# Reading an Antibody Interface, One Change at a Time

The target is a cytochrome c domain-containing protein from Acidobacteriota, shown here as a sequence that may be only one domain of it. Such domains typically carry heme.

Target sequence: MSTALTRLAAALAPLALAGALAAQGPSLDFEFFKTRVQPILLLKRPGHARCYVCHSTGTTFRIERLSAGATSWNDEQSRRNFDSVKRLVVPGDPLASRLLTHPLTPEAGGDPFHSGGKHWDSQSNPEWQTLADWVRGKKAAAK

The binder is an antibody Fv, a heavy and a light variable domain, with each chain numbered sequentially as shown.

Starting design: VH: EVQLLESGGGLVQPGGSLRLSCAASGFTVRSSLMSWVRQAPGKGLEWVSAIKPNTDDTYYADSVKGRFTISRDNSKNTLYLQMNSLRAEDTAVYYCAKIHTTYFYFEFWGQGTLVTVSS VL: DIQMTQSPSSLSASVGDRVTITCRASQSISRRLNWYQQKPGKAPKLLIYAANRLQSGVPSRFSGSGSGTDFTLTISSLQPEDFATYYCQQNYIAPLTFGQGTKVEIK

Co-folded model of the target and the binder:
Amino acid sequence: MSTALTRLAAALAPLALAGALAAQGPSLDFEFFKTRVQPILLLKRPGHARCYVCHSTGTTFRIERLSAGATSWNDEQSRRNFDSVKRLVVPGDPLASRLLTHPLTPEAGGDPFHSGGKHWDSQSNPEWQTLADWVRGKKAAAK
Amino acid sequence: EVQLLESGGGLVQPGGSLRLSCAASGFTVRSSLMSWVRQAPGKGLEWVSAIKPNTDDTYYADSVKGRFTISRDNSKNTLYLQMNSLRAEDTAVYYCAKIHTTYFYFEFWGQGTLVTVSS
Amino acid sequence: DIQMTQSPSSLSASVGDRVTITCRASQSISRRLNWYQQKPGKAPKLLIYAANRLQSGVPSRFSGSGSGTDFTLTISSLQPEDFATYYCQQNYIAPLTFGQGTKVEIK
Repeated sequence: MSTALTRLAAALAPLALAGALAAQGPSLDFEFFKTRVQPILLLKRPGHARCYVCHSTGTTFRIERLSAGATSWNDEQSRRNFDSVKRLVVPGDPLASRLLTHPLTPEAGGDPFHSGGKHWDSQSNPEWQTLADWVRGKKAAAK
Repeated sequence: EVQLLESGGGLVQPGGSLRLSCAASGFTVRSSLMSWVRQAPGKGLEWVSAIKPNTDDTYYADSVKGRFTISRDNSKNTLYLQMNSLRAEDTAVYYCAKIHTTYFYFEFWGQGTLVTVSS
Repeated sequence: DIQMTQSPSSLSASVGDRVTITCRASQSISRRLNWYQQKPGKAPKLLIYAANRLQSGVPSRFSGSGSGTDFTLTISSLQPEDFATYYCQQNYIAPLTFGQGTKVEIK
């Protein structure tokens, strides 16, 4: 087995393939978002305003106001919410995603660039884990 | 290999403007938490600004708010700091930095570019 | 804003000495405290994060301790390459703030 020269030639090929493979992360599932993520945005937590209260008005990130008398969003509103919330996500990477790091306390790994809305003090919280699952590409149980 | 290379520093008069650039390699600026940190000659470090991955949310120190603008060009993998209404107090070495997305420390630093604001 | 106060501002020490630098936050920052080393003309280098976690490639003579408001960087046996300025920095909440620095000089 002849050795050093053949190894050097093989090292050049992988760089071209790595560039091609970096094009795509997991897709984010709309049905999971609608059925599992959106209810968390409306959930009242003890001592905290709902995500909805602050983010349906007055910030650069916005979610739809509920229709008068409604307790949930219709599909068209849900699609617009999906498009807005996706902007807070790095698909496949919950801890790089603002959706997940802004509402964590600093003790639980939250980012320092969010002055309010620290809703969770642990990554083991089931609502936080539901958001993280969506970011990881989990799909709604369709069948 | 991660590298950050700042440019655009120089001498400018008070009230003038300057744009700093930070060319990044080894990672994608769009998906990174990027920051500017400055150090006046003989003085300590001062955080200036940060820009969030993907959403372009921006944050500024009070000393520069309204005068400086952090931005990025994802097609060039480059971070910018537009500095307007410059003051003598803005004289510093300006470092481009990448903040670690899990632990939020300043993970990678450039070598800095000197901005001198003087008559 | 969270004020970070380092002590001392400077110190003189000999190779082999144990060096201790303290950092106090104006309010609790939990363990969200980092330590950086800076040599003249160079960018800062991370030594310690999360109060006591050693960054990869940093010698084990460096250690950090503390939580809440009071933090310590310790160099157990000072080496010639450790003569530098050291900064603490909080990443609990923006604005991110640094201590004023501690210059460690040869005696």

The starting design sits over a helix and loop surface of the target. Target F113 is its busiest contact, touched by heavy L33, A50, K52, Y59 and I99 and by light A94 and L96. Heavy K52 pairs with target D111, and heavy D57 with target R98, both through opposite charges. Heavy F104 lies against target G110, D111 and P112, while light S30, R32 and Y92 cover target P106 and E107.

Structures and outcomes alike are computed, not measured: each shift in binding reflects how favorably a structure prediction model rates that variant's interface. Each variant is compared with the reference, the best design so far, which is at first the starting design.

## Heavy A50F

Heavy A50, in CDR-H2, rests its small side chain on target F113. What happens if a large aromatic ring takes its place?

Prediction: the change is expected to reduce affinity, so the reference stays. The model doesn't settle on a reliable placement for F50, so its contacts can't be read. A likely reason is size, since phenylalanine needs much more room than alanine.

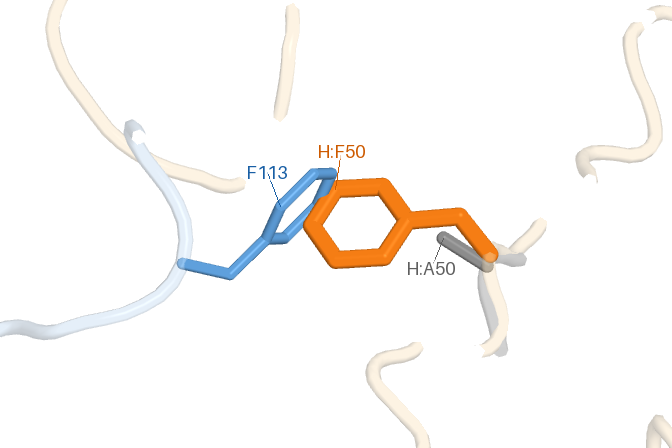
Heavy A50F laid onto the earlier design's pose, with the old side chain in gray, the new one in orange and target F113 in blue. These views use one predicted model apiece and draw its polar contacts as dashes; only those that persist from model to model count as bonds in the text.

## Heavy T55F with light S30E

Heavy T55, in CDR-H2, only grazes target R87, L88 and R98. Light S30, in CDR-L1, lies against target E107. Can a bulky ring at the first position and a negative charge at the second help together?

Prediction: this variant is predicted to impair binding, and neither change is kept. No dependable pose emerges. Light E30 would bring a negative charge near the negative target E107, which may contribute, but the pair can't be separated.

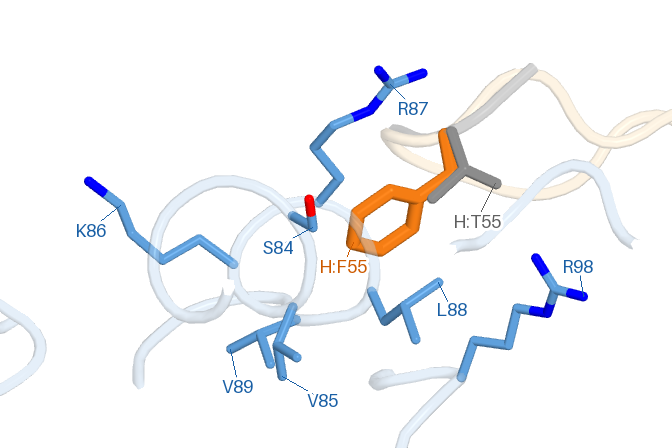
Heavy T55F laid onto the earlier design's pose, near target S84, V85, K86, R87, L88, V89 and R98.

## Heavy T102V with light I93E

Heavy T102, in CDR-H3, makes slight contact with target L95 and G109. Light I93, in CDR-L3, does the same with target P112 and S115. What if the first becomes more hydrophobic and the second acidic?

Prediction: together the changes are expected to enhance affinity, and both enter the reference. Heavy V102 now nestles against target L95 and A96, a plausible hydrophobic match. Light E93 still has only a glancing contact with P112, and its own share of the gain is unknown.

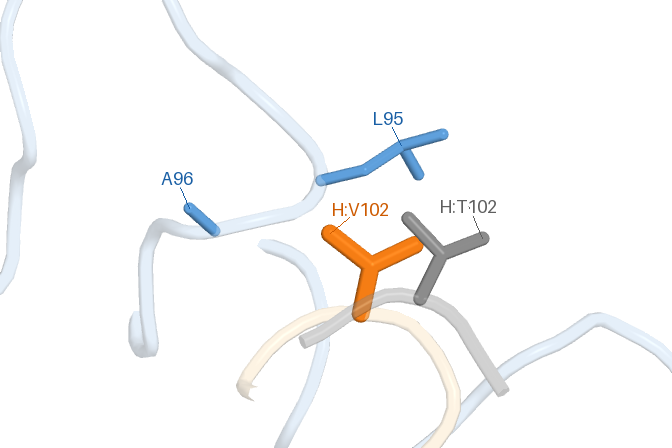
Heavy T102V beside target L95 and A96.

## Light N91I

Light N91, in CDR-L3, has little contact with the target beyond a light brush with P112. Does it matter if this polar residue becomes a greasy isoleucine?

Prediction: it matters a great deal, as the variant is predicted to impair binding by a large margin. The reference keeps N91. The new side chain has no trustworthy placement. With so little contact to lose, the interface doesn't explain the drop; the loop may depend on asparagine's polarity.

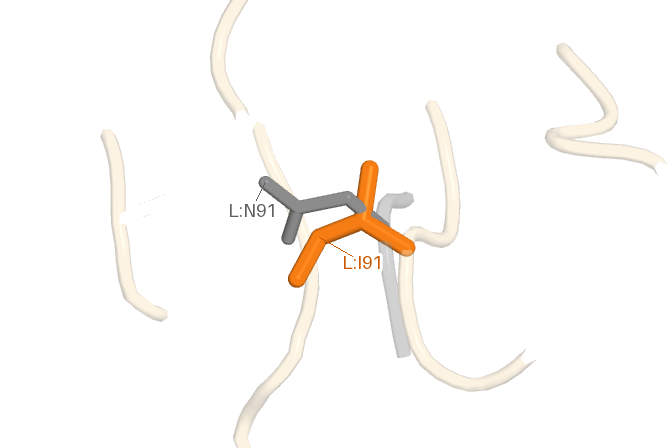
Light N91I, with no target residue close enough to be drawn.

## Heavy L33I with light Y92W

Heavy L33, in CDR-H1, leans on target F113. Light Y92, in CDR-L3, covers target P106 and E107 and hydrogen-bonds to E107. Can a reshaped aliphatic side chain and a larger aromatic one do these jobs?

Prediction: affinity is expected to be reduced sharply, and both changes are dropped. The model offers no clear pose. Tryptophan is bulkier than tyrosine and lacks its hydroxyl, which may hurt, but heavy I33 could be equally responsible.

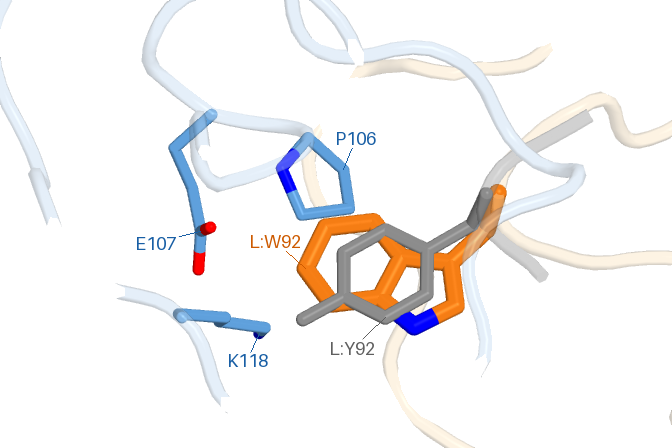
Light Y92W near target P106, E107 and K118.

## Light Y92L

Now the same light-chain tyrosine changes alone. If leucine keeps a hydrophobic side chain but gives up the ring and hydroxyl, is that enough for target P106 and E107?

Prediction: the variant is predicted to impair binding, so Y92 remains in the reference. Contacts for L92 can't be assigned with confidence. The loss probably reflects the missing hydroxyl, the missing ring, or both.

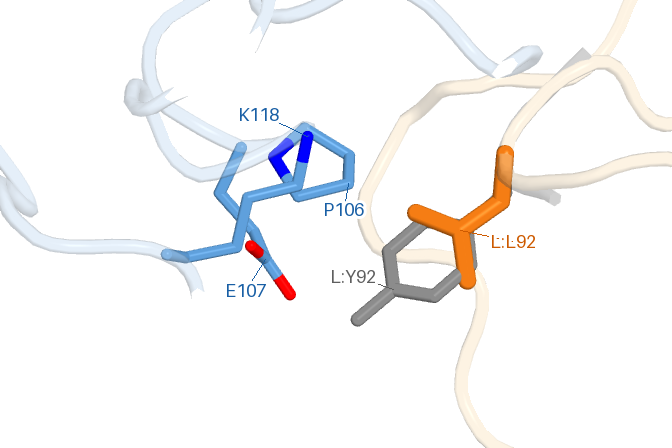
Light Y92L near target P106, E107 and K118.

## Heavy N54Q

Heavy N54, in CDR-H2, uses its side chain to hydrogen-bond to the backbone of target R87. Glutamine has the same amide group on a longer arm. Does the extra length help?

Prediction: binding is expected to be essentially unchanged, and the reference keeps N54. Q54 only skims target R87, V89 and V90, without the earlier hydrogen bond. That bond may therefore contribute little.

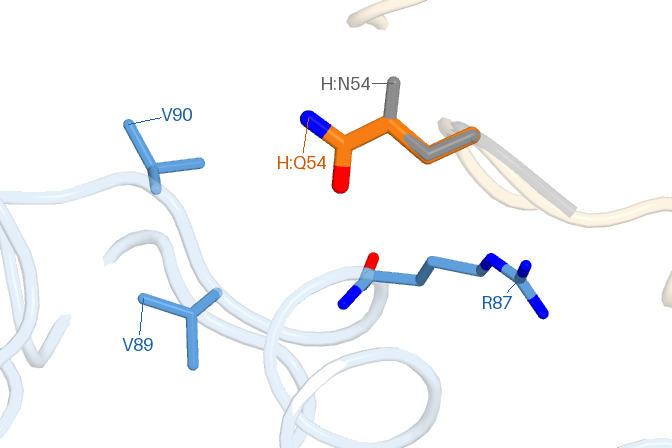
Heavy N54Q near target R87, V89 and V90, with the old binder laid onto the new pose.

## Heavy D57F with light S30V

Heavy D57, in CDR-H2, forms a salt bridge with target R98 and a hydrogen bond to target T60. Light S30 sits against target E107. What follows when both become hydrophobic?

Prediction: a large loss, with the variant expected to reduce affinity far below that of the reference, which is retained. No firm pose is available. Phenylalanine can't replace aspartate's negative charge opposite R98, a likely cause, though light V30 may also contribute.

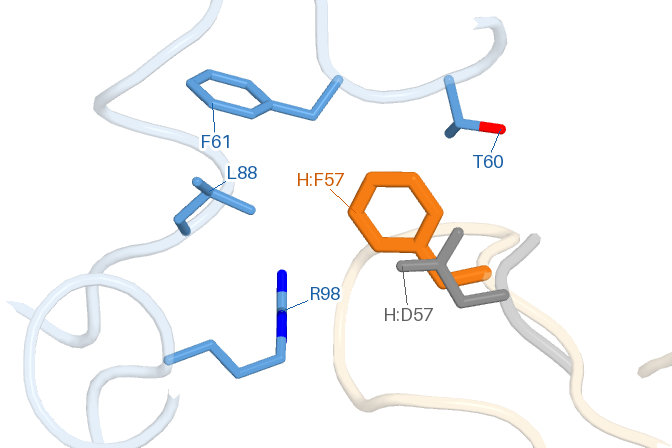
Heavy D57F near target T60, F61, L88 and R98.

## Heavy I99T with light N91I

Heavy I99, in CDR-H3, has a marginal contact with target F113, and light N91 has one with target P112. How does the interface take a more polar residue at the first and isoleucine at the second?

Prediction: this pair, too, is predicted to impair binding strongly, and neither change is adopted. The new contacts are unresolved. Light N91I alone already gives a large predicted loss, so it may account for much of this one; the effect of heavy T99 can't be isolated.

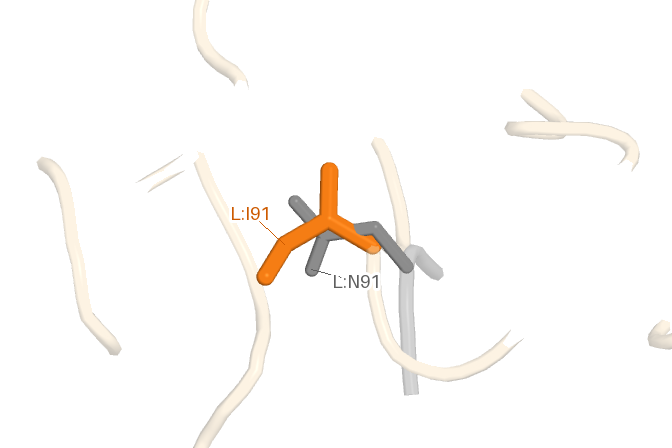
Light N91I, with no target residue close enough to be drawn.

## Light L96M

Light L96, in CDR-L3, presses on target P112. Methionine is also hydrophobic, but longer and unbranched. Is it a fair substitute?

Prediction: affinity is expected to hold about level, and L96 stays in the reference. M96 shifts its contact to target F113. One hydrophobic contact seems to stand in for another.

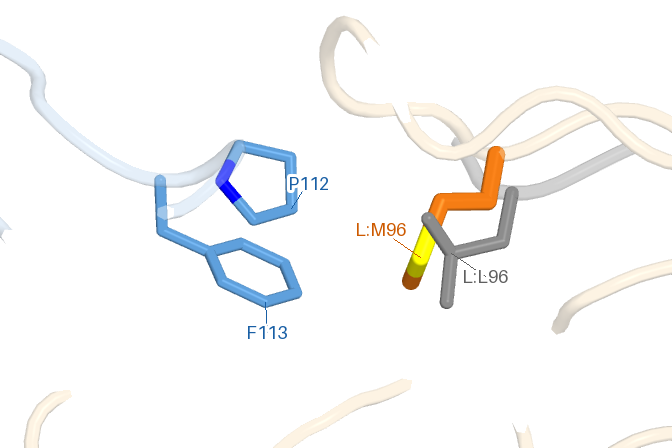
Light L96M near target P112 and F113.

## Heavy K52V with heavy T55Y

Heavy K52 forms a salt bridge with target D111, hydrogen-bonds to H102 and touches F113, but its positive charge also lies close to target R98. Heavy T55 hydrogen-bonds to R98. Is it worth trading these polar links for a valine and a tyrosine?

Prediction: the trade is predicted to improve binding, and both changes join the reference. V52 rests on R98. Y55 spreads over target T60, F61, R87 and L88, and its side chain hydrogen-bonds to the backbone of S84. Tyrosine's broad contact and the removal of like charges may both help, in unknown proportion.

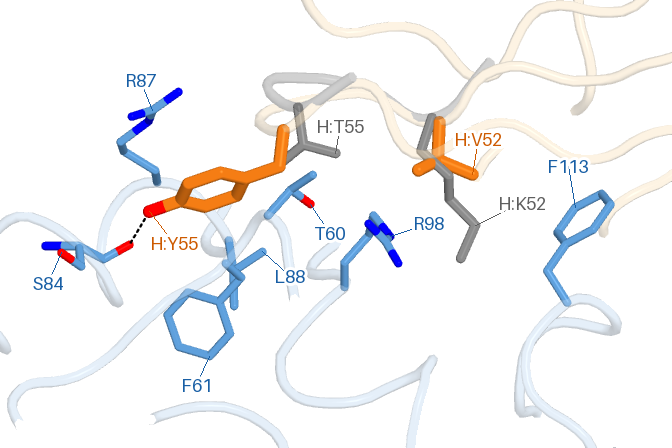
Heavy T55Y and K52V near target T60, F61, S84, R87, L88, R98 and F113.

## Heavy F104D

Heavy F104, in CDR-H3, covers target T101, G110, D111 and P112. Target R98 is nearby and positive. Could an aspartate do better here?

Prediction: the variant is expected to reduce affinity greatly, and F104 is kept. D104 does gain a salt bridge with R98, but heavy V52 and P53 lose their contacts with that same arginine. The new charge pair probably can't repay the lost aromatic surface, and D104 also sits against the negative D111.

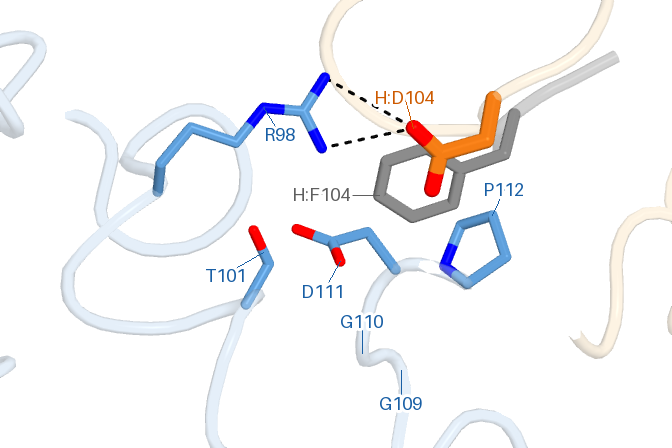
Heavy F104D near target R98, T101, G109, G110, D111 and P112.

## Heavy N54G

In the current reference, heavy N54 touches target R87 and hydrogen-bonds to it through both its backbone and its side chain. What if the side chain is removed altogether?

Prediction: the change is predicted to improve binding, and G54 enters the reference. The backbone hydrogen bond to R87 remains while the side-chain contacts vanish. The contacts alone don't explain a gain; perhaps the smaller residue simply fits better.

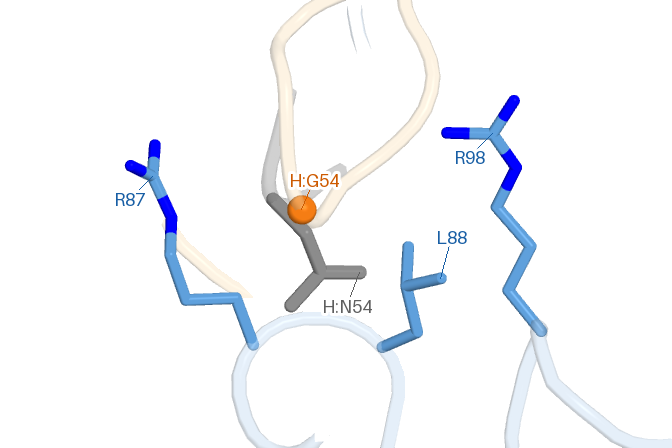
Heavy N54G near target R87, L88 and R98.

## Heavy V52T

Heavy V52 now touches target R98 and F113. Threonine is similar in size but carries a hydroxyl. Does the added polarity count?

Prediction: hardly, since binding is expected to stay about the same, and the reference keeps V52. T52 still meets R98 but no longer F113. Similar size may be why the swap is tolerated.

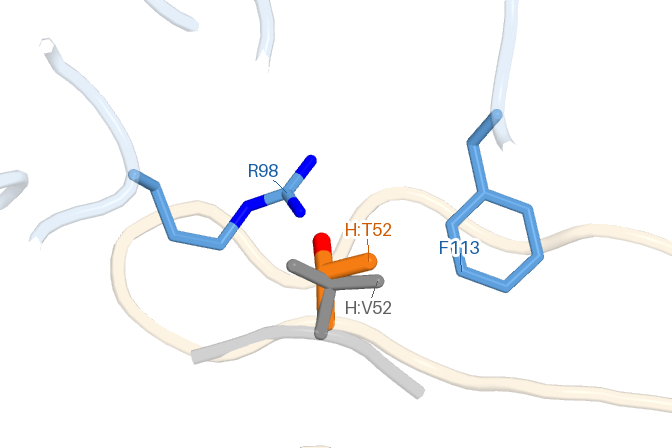
Heavy V52T near target R98 and F113.

## Heavy V52K with light Y92L

This variant returns lysine to heavy position 52, where valine touches target R98 and F113. It also puts leucine in place of light Y92, which covers target P106 and E107 and hydrogen-bonds to E107. Can lysine's charge make up for the lost tyrosine?

Prediction: no, as the pair is predicted to impair binding by a wide margin, and the reference stands. K52 regains its salt bridge with D111 and hydrogen bond to H102, but again sits near the like-charged R98. L92 still covers P106 and E107 without the hydrogen bond. Both effects may matter, and the pair doesn't divide the blame.

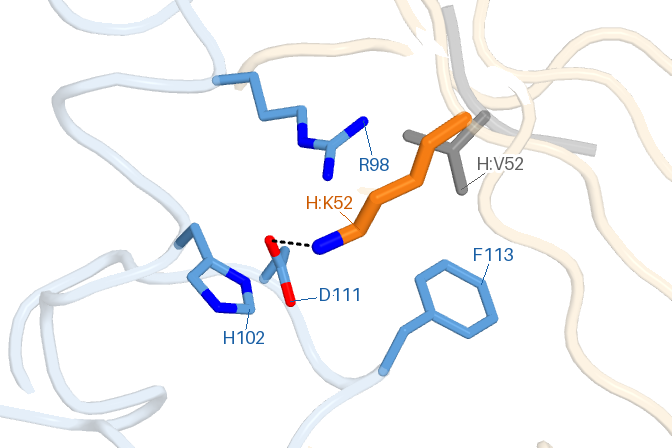
Heavy V52K near target R98, H102, D111 and F113.

## Heavy P53Y

Heavy P53, in CDR-H2, scarcely meets target R98. What might a large aromatic side chain with a hydroxyl find there?

Prediction: the change is expected to enhance affinity, and Y53 is carried forward. It lies against target L88 and R98, its side chain hydrogen-bonds to the backbone of A96 and R98, and its backbone hydrogen-bonds to R98. Tyrosine's combination of ring and hydroxyl likely suits this mixed surface.

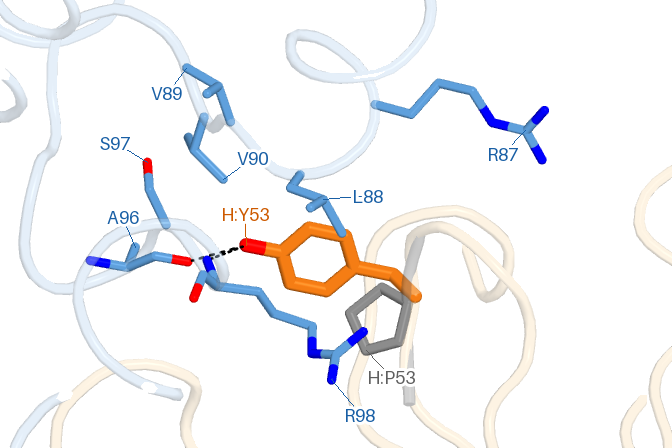
Heavy P53Y near target R87, L88, V89, V90, A96, S97 and R98.

## Heavy A50I with heavy V102I

Heavy A50 touches target F113, and heavy V102 touches target L95 and A96. Both become isoleucine. Does more hydrophobic bulk tighten these contacts?

Prediction: the variant is predicted to impair binding, and neither change is kept. Both residues touch the same target residues as before, so the contacts don't explain the loss. Extra bulk in a tight space is one possibility, at either position.

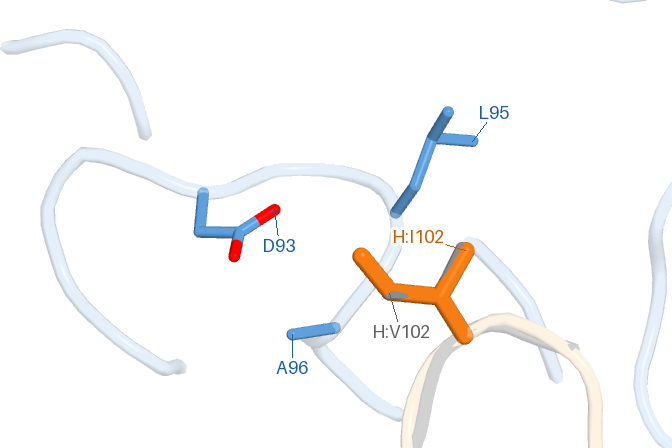
Heavy V102I near target D93, L95 and A96.

## The final design

The overall best is the reference that includes heavy P53Y. It carries heavy K52V, P53Y, N54G, T55Y and T102V, plus light I93E, and is predicted to improve binding by a large margin over the starting design.

Final design: VH: EVQLLESGGGLVQPGGSLRLSCAASGFTVRSSLMSWVRQAPGKGLEWVSAIVYGYDDTYYADSVKGRFTISRDNSKNTLYLQMNSLRAEDTAVYYCAKIHTVYFYFEFWGQGTLVTVSS VL: DIQMTQSPSSLSASVGDRVTITCRASQSISRRLNWYQQKPGKAPKLLIYAANRLQSGVPSRFSGSGSGTDFTLTISSLQPEDFATYYCQQNYEAPLTFGQGTKVEIK

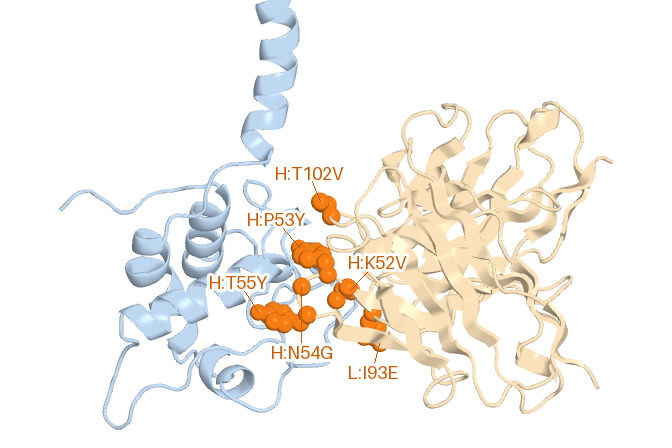
The whole final complex, with the target in pale blue, the binder in pale orange and the side chains that differ from the start as orange spheres.

## What this target wants from a binder

The predictions favor a CDR-H2 that reaches across target R87, L88 and R98. Tyrosine at heavy 53 is supported on its own. Tyrosine at heavy 55 makes broad contacts, though it was only tested successfully alongside K52V. Glycine is favored at heavy 54, where glutamine merely matches asparagine. Heavy 52 accepts valine or threonine alike; lysine does worse in both comparisons, but always with a second change involved.

Near target F113, heavy 50 is best left as alanine: phenylalanine alone lowers predicted binding, and isoleucine does so in a pair. Keeping the negative charge of heavy D57 opposite R98 looks wise, though its replacement was tested only with another change.

In CDR-H3, a modest hydrophobic residue such as valine suits heavy 102 beside target L95 and A96, with its gain shared with light I93E. Heavy 104 calls for an aromatic side chain, and aspartate is to be avoided despite the nearby arginine.

On the light chain, tyrosine is favored at 92 against target P106 and E107, and asparagine at 91 even though it barely meets the target. Light 96 needs a hydrophobic side chain, with leucine and methionine about equal. The broader lesson is that a new salt bridge doesn't guarantee a better predicted interface: what it displaces counts too.